Scientist: The target is a DsrE-like protein from Zymobacter: MAATSLLITLNHAPHGSAWAREGLEVALVAASLDQSVTLLLAGDGVFVALRGQEAGPLGQKGTLRMLEGLEMYDIGPIQVDKASLKARGLSSDHLIEGCVMCDARALLSRHANILVF

The starting antibody Fv, numbered sequentially along each chain, is: VH: DVQLQESGPSLVKPSQTLSLTCSVTGDSITNKGNSWIRKFPGNRLEYMGYVNWQGRAYYNPSLKSRISITRDTSKNQYYLDLNSVTTEDTATYYCANRSGAYWGQGTLVTVSA VL: DIVLTQSPATLSVTPGNSVSLSCRASQSIELFLHWYQQKSHESPRLLIKAASILASGIPSRFSGSGSGTDFTLSINSVETEDFGMYFCQQLASRSSTFGGGTKLEIK

Predicted structure:
């Protein structure tokens, strides 16, 4: 059974590009238009949710602040691909509050509407 | 349609605990969060805190030592407890969903000896 | 805490004229700003989400703009039912805050 929410997948780190920020802005707009939104961090996107990040010149501060603000829009737990964390030597202890570990392949297979950033 | 309604005492004595209930109808709160906001005389709003979908609460730092926000998903209710009240806690108390799209009608609580 | 400063505190307007209300944040809140209207004896009513997105059921004479620290609520051709208090709220942090409000009153 496919989920009815929009799945927004972040595959890029907050440093070095604007992809992560663009995905978070789409999530905010979609949620503000009453669309159900699920946020998935996979690949290098897992770095978006690291604890203790300092703002960088390419919007690192803005992406962490956006993640915190999205919680207020009833975007549920941030889905973080377990395999992507393991491949990067990370565990859930490295992540901000509000994250849950998932199997990204299973989550993607359950959604009909997917945007990738 | 989702509705929220605050209930509790309208008069509380100083030093006591103010306890309010937010009853939700029209939807389950199992995977939802909720906020408490109060409006003082003079039309100033203060965000008191919220409880998230996991039942974890986050509080306004000015209230952190005296406030508790909880929920009971089996009763579909959220709760506010504010300890050690003073007359400065006299306000209209609201519960609202986290986006601010749905608000209760508010309940006036007067703190007076 | 993120402080929101609303100006002016009171705005007198003749119905049919247009107005703009200001909300300024003490630090960047990106787009995480809501606008509310509150009339006497009523609960707050959400007008604008995410700085510029009109909430469901709100007349198109209301609009919002801004990002970062400076935000504006505009009301084109004010109607008599628009008089009341207007508040901004930041949702950029778990410790959300409100502005002090602007009272819109008949001139």
């Amino acid at each position: 059974m496919a989920a009815t929410s929009l799945l927004i997948t972040l595959n890029h780190a907050p440093h070095g590009s604007a992809w992560a920020r663009e995905g978070l802005e789409v999530a905010l707009v979609a949620a503000s238009l009453d669309q159900s939104v699920t946020l998935l961090l996979a690949g290098d996107g897992v770095f978006v949710a690291l604890r203790g990040q300092e703002a960088g010149p390419l919007g690192q501060k803005g992406t962490l602040r956006m993640l915190e603000g999205l919680e207020m829009y009833d975007i549920g737990p941030i889905q973080v691909d377990k395999a992507s964390l393991k491949a990067r030597g990370l565990s859930s202890d490295h992540l901000i509050e509000g994250c849950v570990m998932c199997d990204a392949r299973a989550l993607l297979s359950r959604h009909a509407n997917i945007l990738v950033f | 349609d989702v509705q929220l309604q605050e209930s509790g005492p309208s008069l509380v004595k100083p030093s006591q605990t103010l306890s309010l209930t937010c009853s939700v109808t029209g939807d389950s709160i199992t995977n939802k969060g909720n906020s408490w906001i109060r409006k003082f005389p003079g039309n100033r709003l203060e965000y008191m805190g919220y409880v998230n979908w996991q039942g974890r609460a986050y509080y306004n730092p000015s209230l952190k030592s005296r406030i508790s926000i909880t929920r009971d998903t089996s009763k579909n209710q959220y709760y506010l407890d504010l300890n050690s009240v003073t007359t400065e806690d006299t306000a209209t108390y609201y519960c609202a969903n986290r986006s601010g799209a749905y608000w209760g009608q508010g309940t006036l609580v007067t703190v007076s000896a | 805490d993120i402080v929101l400063t609303q100006s002016p505190a009171t705005l007198s307007v003749t119905p049919g004229n247009s107005v703009s209300l200001s909300c300024r944040a003490s630090q960047s809140i990106e787009l995480f700003l809501h606008w509310y209207q509150q009339k006497s004896h009523e609960s707050p009513r959400l007008l604008i989400k995410a700085a510029s997105i009109l909430a469901s059921g709100i007349p198109s004479r209301f609009s919002g703009s801004g990002s970062g620290t400076d935000f504006t609520l505009s009301i084109n051709s004010v109607e008599t039912e628009d008089f009341g208090m207007y508040f901004c709220q930041q949702l950029a942090s778990r410790s959300s805050t409100f502005g002090g409000g602007t009272k819109l009153e008949i001139k």

Colleague: Every structure and outcome here reflects a computed prediction of the interface, not a measurement.

Scientist: What happens in the first step, with VH S99->G and VL R94->I?

Colleague: It is a large predicted loss. In the parent sequence, VH S99 only grazes target M72, while VL R94 forms a salt bridge with target E71. Afterward, the antibody cannot be placed reliably. Losing the charge pair or loosening CDR-H3 with glycine could each contribute.

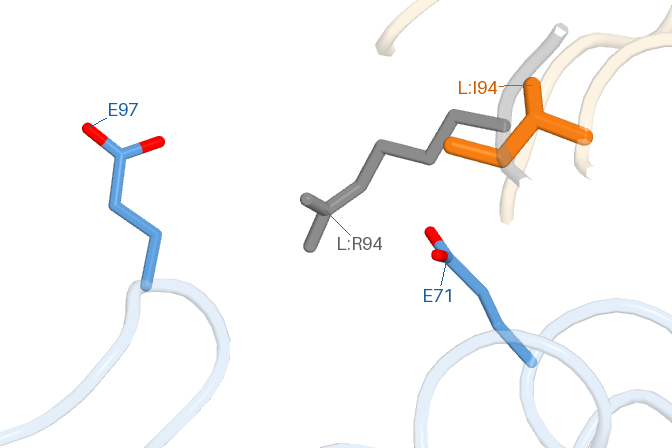
VL R94->I near target E71 and E97, with the old side chain gray, the new one orange and target residues blue. These views use one predicted model apiece and draw its polar contacts as dashes; the text follows the consensus of the predictions, so the two can differ.

Scientist: What about VL I53->L with VL R94->S?

Colleague: That is expected to be a much weaker binder. VL I53 in CDR-L2 originally rests against target V29 and S32, but the variant has no dependable binding geometry. Both steps remove the VL R94 salt bridge, which suggests that it matters, though neither isolates it.

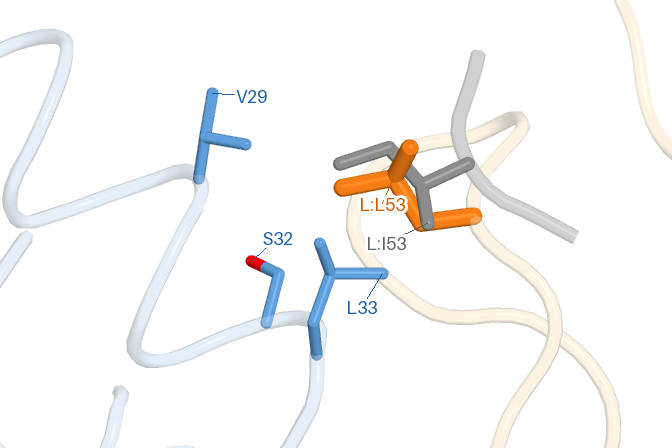
VL I53->L beside target V29, S32 and L33.

Scientist: How do VL S28->D and VL F32->V fare in CDR-L1?

Colleague: They are predicted to be harmful. VL residue 28 hardly reaches target R65 either way. The VL F32 ring, however, lies against target L28, M66, G69, L70 and Y73, whereas valine keeps only Y73. VL L31 also loses target L28. Valine is probably too small to cover this largely hydrophobic helical surface.

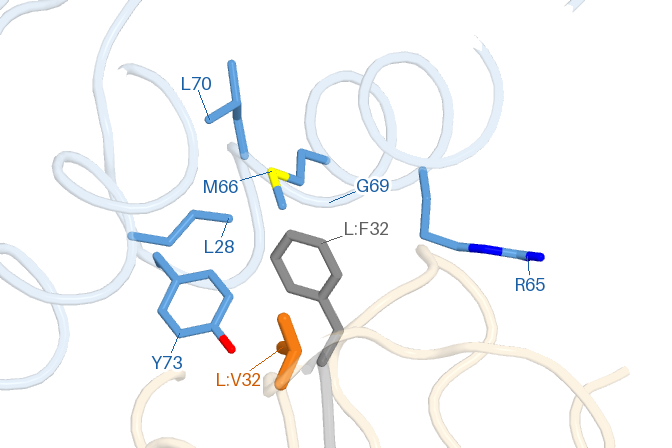
VL F32->V with target L28, M66, G69, L70 and Y73.

Scientist: And VH R56->N with VH Y58->F, in CDR-H2?

Colleague: The pair is predicted to be harmless but no improvement, so the parent sequence stays. VH R56 gives up a salt bridge and VH Y58 a hydrogen bond, both to target E97, which the replacements only brush. Those bonds to a target loop may be worth little because water competes for them.

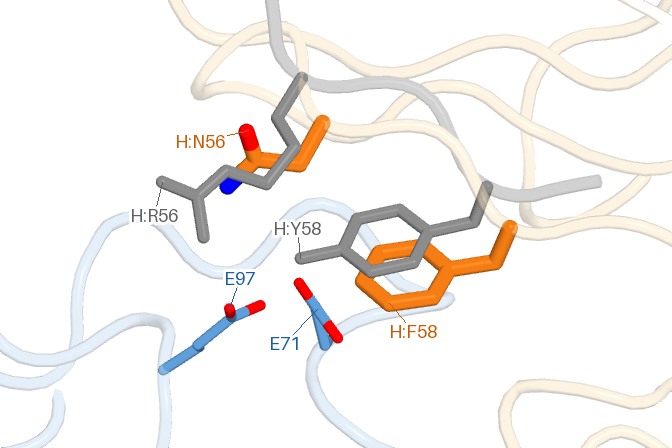
VH Y58->F and VH R56->N near target E71 and E97.

Scientist: Suppose the same positions take VH R56->W and VH Y58->D.

Colleague: Predicted binding is about the same. Both bonds to target E97 disappear again: tryptophan just skims it, and aspartate has no lasting target contact. With such different substitutions tolerated, these two positions appear peripheral.

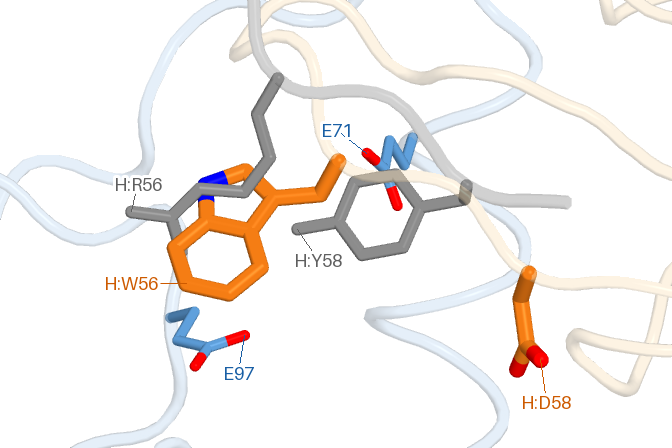
VH R56->W and VH Y58->D near target E71 and E97.

Scientist: What comes of VL F32->Y with VL S96->H?

Colleague: Together they are expected to hurt. Tyrosine adds a hydrogen bond to the target M66 backbone but loses phenylalanine's packing on target G69 and L70. Histidine presses against target M72, which serine scarcely reaches. Elsewhere, VH Y50 loses target M72, VL L31 loses target L28, and VL I53 loses target V29. Either larger side chain might be nudging its neighbors out of place.

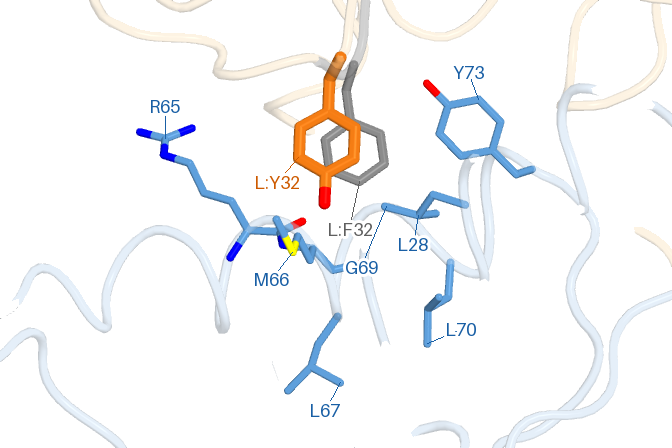
VL F32->Y with target L28, M66, G69, L70 and Y73.

Scientist: What does VL E30->G do alone?

Colleague: It is predicted to be neutral and is not kept. Glycine gives up a salt bridge to target R21 and packing on target M66, and VL L31 slips off target L28. Meanwhile, VH R98 gains a salt bridge to target D74 and VL R94 settles against target E68, which may compensate.

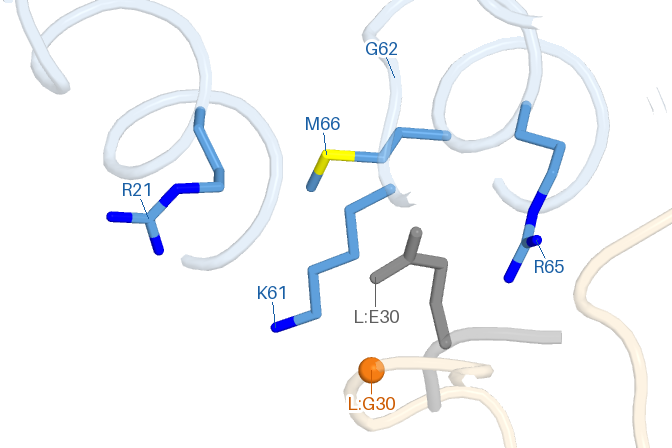
VL E30->G near target R21, R65 and M66.

Scientist: And VH S99->A, in CDR-H3?

Colleague: This is a predicted gain, and the variant becomes the parent sequence. Alanine, like serine, only grazes target M72, and the one new contact is VL R94 packing against target E68. The local contacts do not explain the result; perhaps dropping the hydroxyl helps the loop settle.

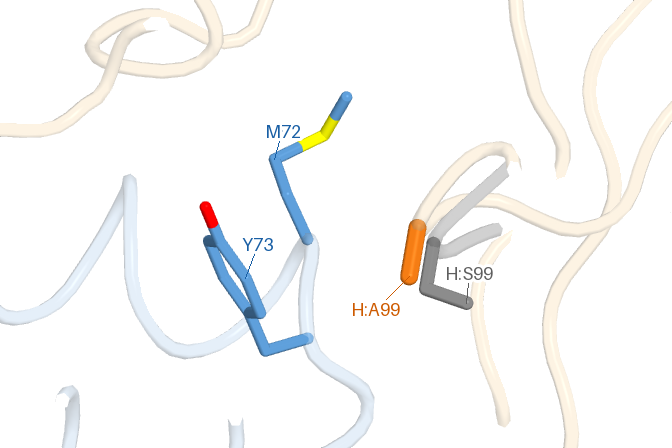
VH S99->A beside target M72 and Y73.

Scientist: With that alanine in place, how does VL F32->T do?

Colleague: It is expected to be a weaker binder. Of the ring's five-residue stretch of partners, threonine retains only target Y73, and VL H34 loses its hydrogen bond to that tyrosine. A new hydrogen bond from VL R94 to the target E97 backbone apparently cannot compensate. This single change supports the idea that a small, branched side chain underfills the site.

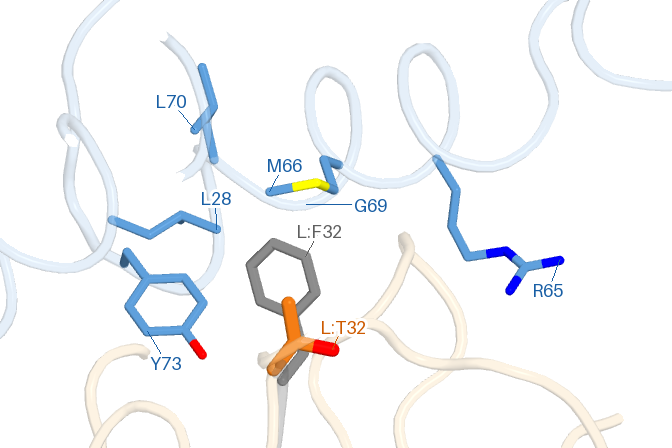
VL F32->T with target L28, M66, G69, L70 and Y73.

Scientist: What about VH R56->K?

Colleague: It is predicted to be harmless, with no gain to carry forward. Lysine preserves the salt bridge to target E97 but lacks the packing that arginine makes there in this parent sequence. That fits the tolerance already seen at this position.

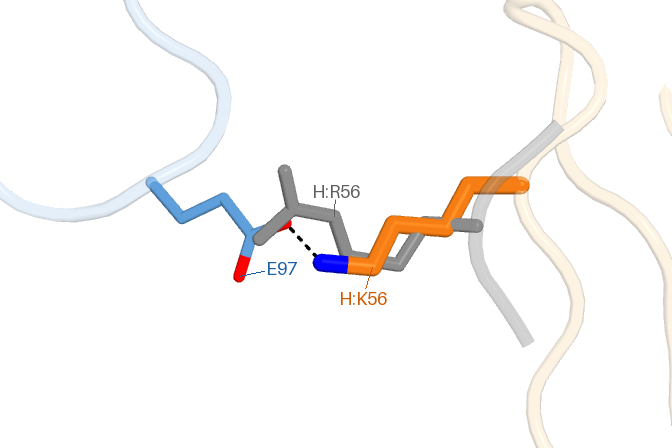
VH R56->K beside target E97.

Scientist: How does VL S93->L turn out in CDR-L3?

Colleague: It is a predicted loss. Serine makes only glancing contact with target E68, and leucine does likewise with target R65, so the contacts offer no clear reason. A bulky hydrophobic group may suit the loop's shape or exposure poorly.

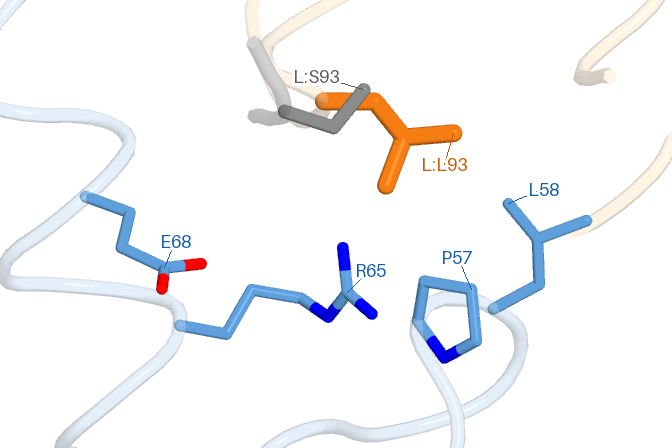
VL S93->L near target P57, L58, R65 and E68.

Scientist: What happens with VH Y50->E and VL A92->Q?

Colleague: The result is expected to be a stronger binder, so both changes join the parent sequence. VL Q92 keeps alanine's packing on target R65, adds a hydrogen bond to that residue's backbone, and makes a backbone-to-backbone hydrogen bond with target G69. VH E50 still lies against target M72 but lacks the hydrogen bond that tyrosine makes to target E71.

Elsewhere, VH W53 gains packing on target D74 and VL R94 a backbone hydrogen bond to target E68, while VH R56 stops packing on target E97. Glutamine's reach and polar amide plausibly help secure CDR-L3 against the helix, but this step cannot divide the credit between the changes.

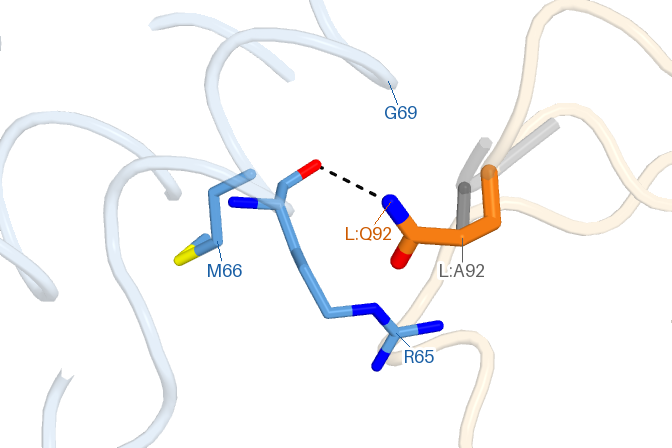
VL A92->Q beside target R65, M66 and G69.

Scientist: From there, what does VL E30->D do?

Colleague: Little difference is predicted, and the parent sequence stands. The shorter aspartate keeps the salt bridge to target R21 and remains near the like charge of target E25. It loses packing on target M66, and VH E50 leaves target M72. As with glycine, the position seems undemanding.

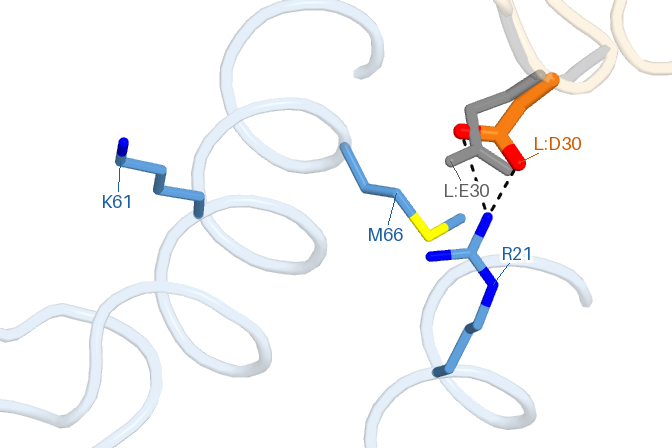
VL E30->D near target R21, K61 and M66.

Scientist: And VL S28->Q with VL Q92->E?

Colleague: They are expected to hurt badly. VL residue 28 keeps its backbone hydrogen bond to target R65. VL E92 still packs there and gains a salt bridge, but loses glutamine's hydrogen bonds to the target R65 and G69 backbones. VH E50 also loses target M72, VL F32 loses target L70, and VL R94 loses its backbone bond to target E68.

A charged glutamate side chain cannot donate a hydrogen bond as glutamine can. That may matter more here than pairing charges, although the VL S28 change could contribute.

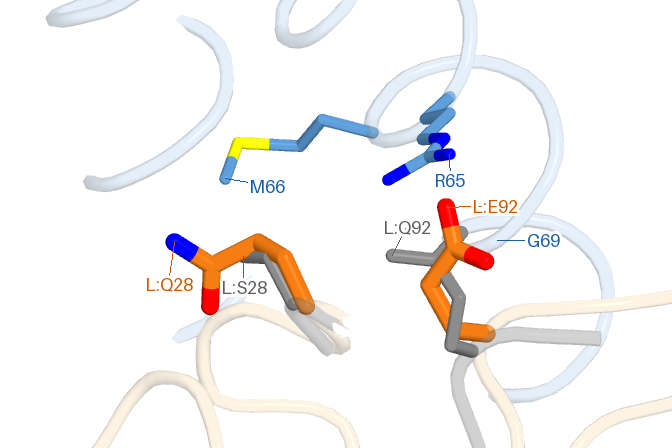
VL Q92->E and VL S28->Q near target R65, M66 and G69.

Scientist: What follows from VH G33->A with VL L91->N?

Colleague: A large loss is predicted. In the parent sequence, VH G33 in CDR-H1 makes a backbone hydrogen bond to target D74, and VL L91 nestles against target M72 and Y73. No trustworthy arrangement emerges for the variant. The added methyl could crowd the loop, or polar asparagine could suit leucine's hydrophobic site poorly.

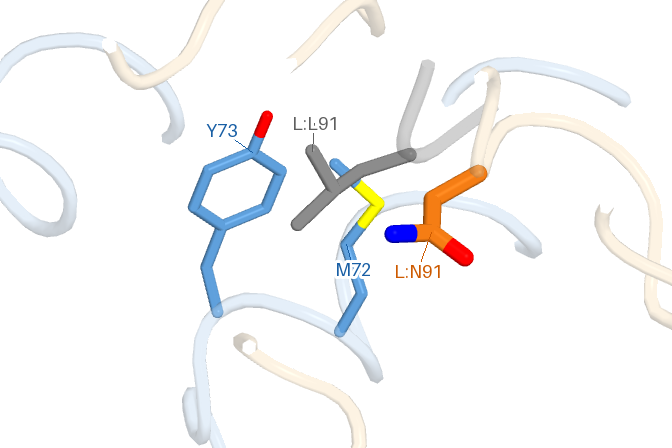
VL L91->N beside target M72 and Y73.

Scientist: How about VL Q92->L?

Colleague: It is predicted to be harmful. Leucine lies against target R65 and M66 but loses the hydrogen bonds to the target backbone. VH E50 also loses target M72, VH W53 loses target D74, and VL A50 loses a backbone hydrogen bond to target Y73. This isolated change suggests that hydrophobic bulk cannot replace glutamine's amide.

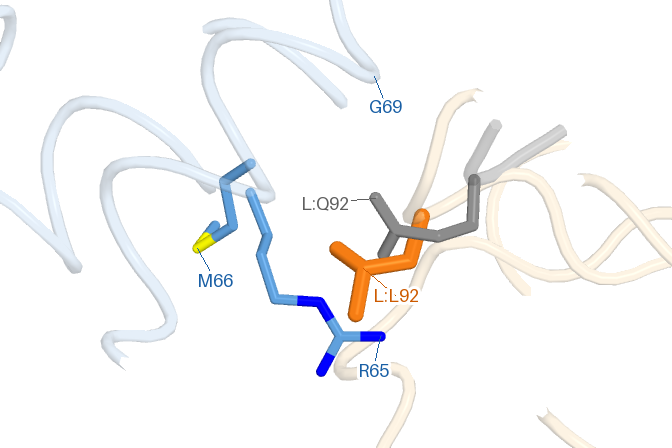
VL Q92->L beside target R65, M66 and G69.

Scientist: Which design comes out best overall?

Colleague: The one carrying VH Y50->E, VH S99->A and VL A92->Q. Its interface is confidently modelled, and it is expected to be a much stronger binder than the start: VH: DVQLQESGPSLVKPSQTLSLTCSVTGDSITNKGNSWIRKFPGNRLEYMGEVNWQGRAYYNPSLKSRISITRDTSKNQYYLDLNSVTTEDTATYYCANRAGAYWGQGTLVTVSA VL: DIVLTQSPATLSVTPGNSVSLSCRASQSIELFLHWYQQKSHESPRLLIKAASILASGIPSRFSGSGSGTDFTLSINSVETEDFGMYFCQQLQSRSSTFGGGTKLEIK

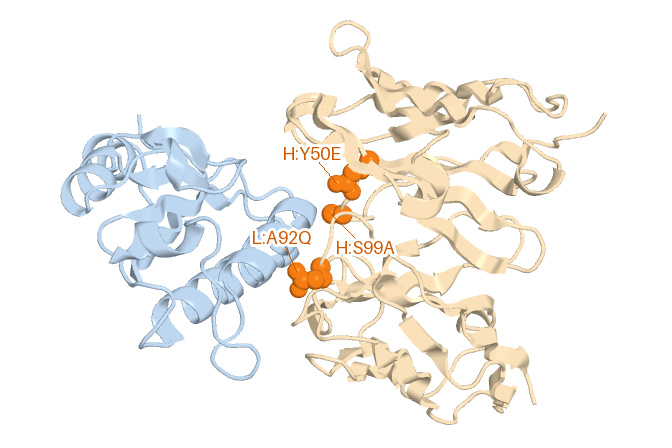
The whole final complex, with the target pale blue, the binder pale orange and side chains that differ from the start as orange spheres.

Scientist: So what does this target want from a binder?

Colleague: The predictions favor hydrophobic cover for its helices, with hydrogen bonds to their backbone. Phenylalanine at VL 32 spans the patch around target L28, M66 and Y73, with leucine at VL 91 against target M72 and Y73. At VL 92 they favor glutamine, bonding to target R65 and G69, in a design that also has glutamate at VH 50. Alanine is preferred over serine at VH 99.

Arginines at VL 94 and VH 98 meet the acidic patch of target E68, E71 and D74, while VH W53 covers the target loop from D74 to P77. The case for VL L91 and VL R94 rests on paired changes, and that for VH W53 and VH R98 on contacts alone. VH 56, VH 58 and VL 30 appear more forgiving.

The predictions argue against small branched residues at VL 32 and leucine at VL 92 or 93. Less directly, they warn against tyrosine at VL 32, asparagine at VL 91, removing VL R94, and trading the hydrogen bonds of VL Q92 for a salt bridge.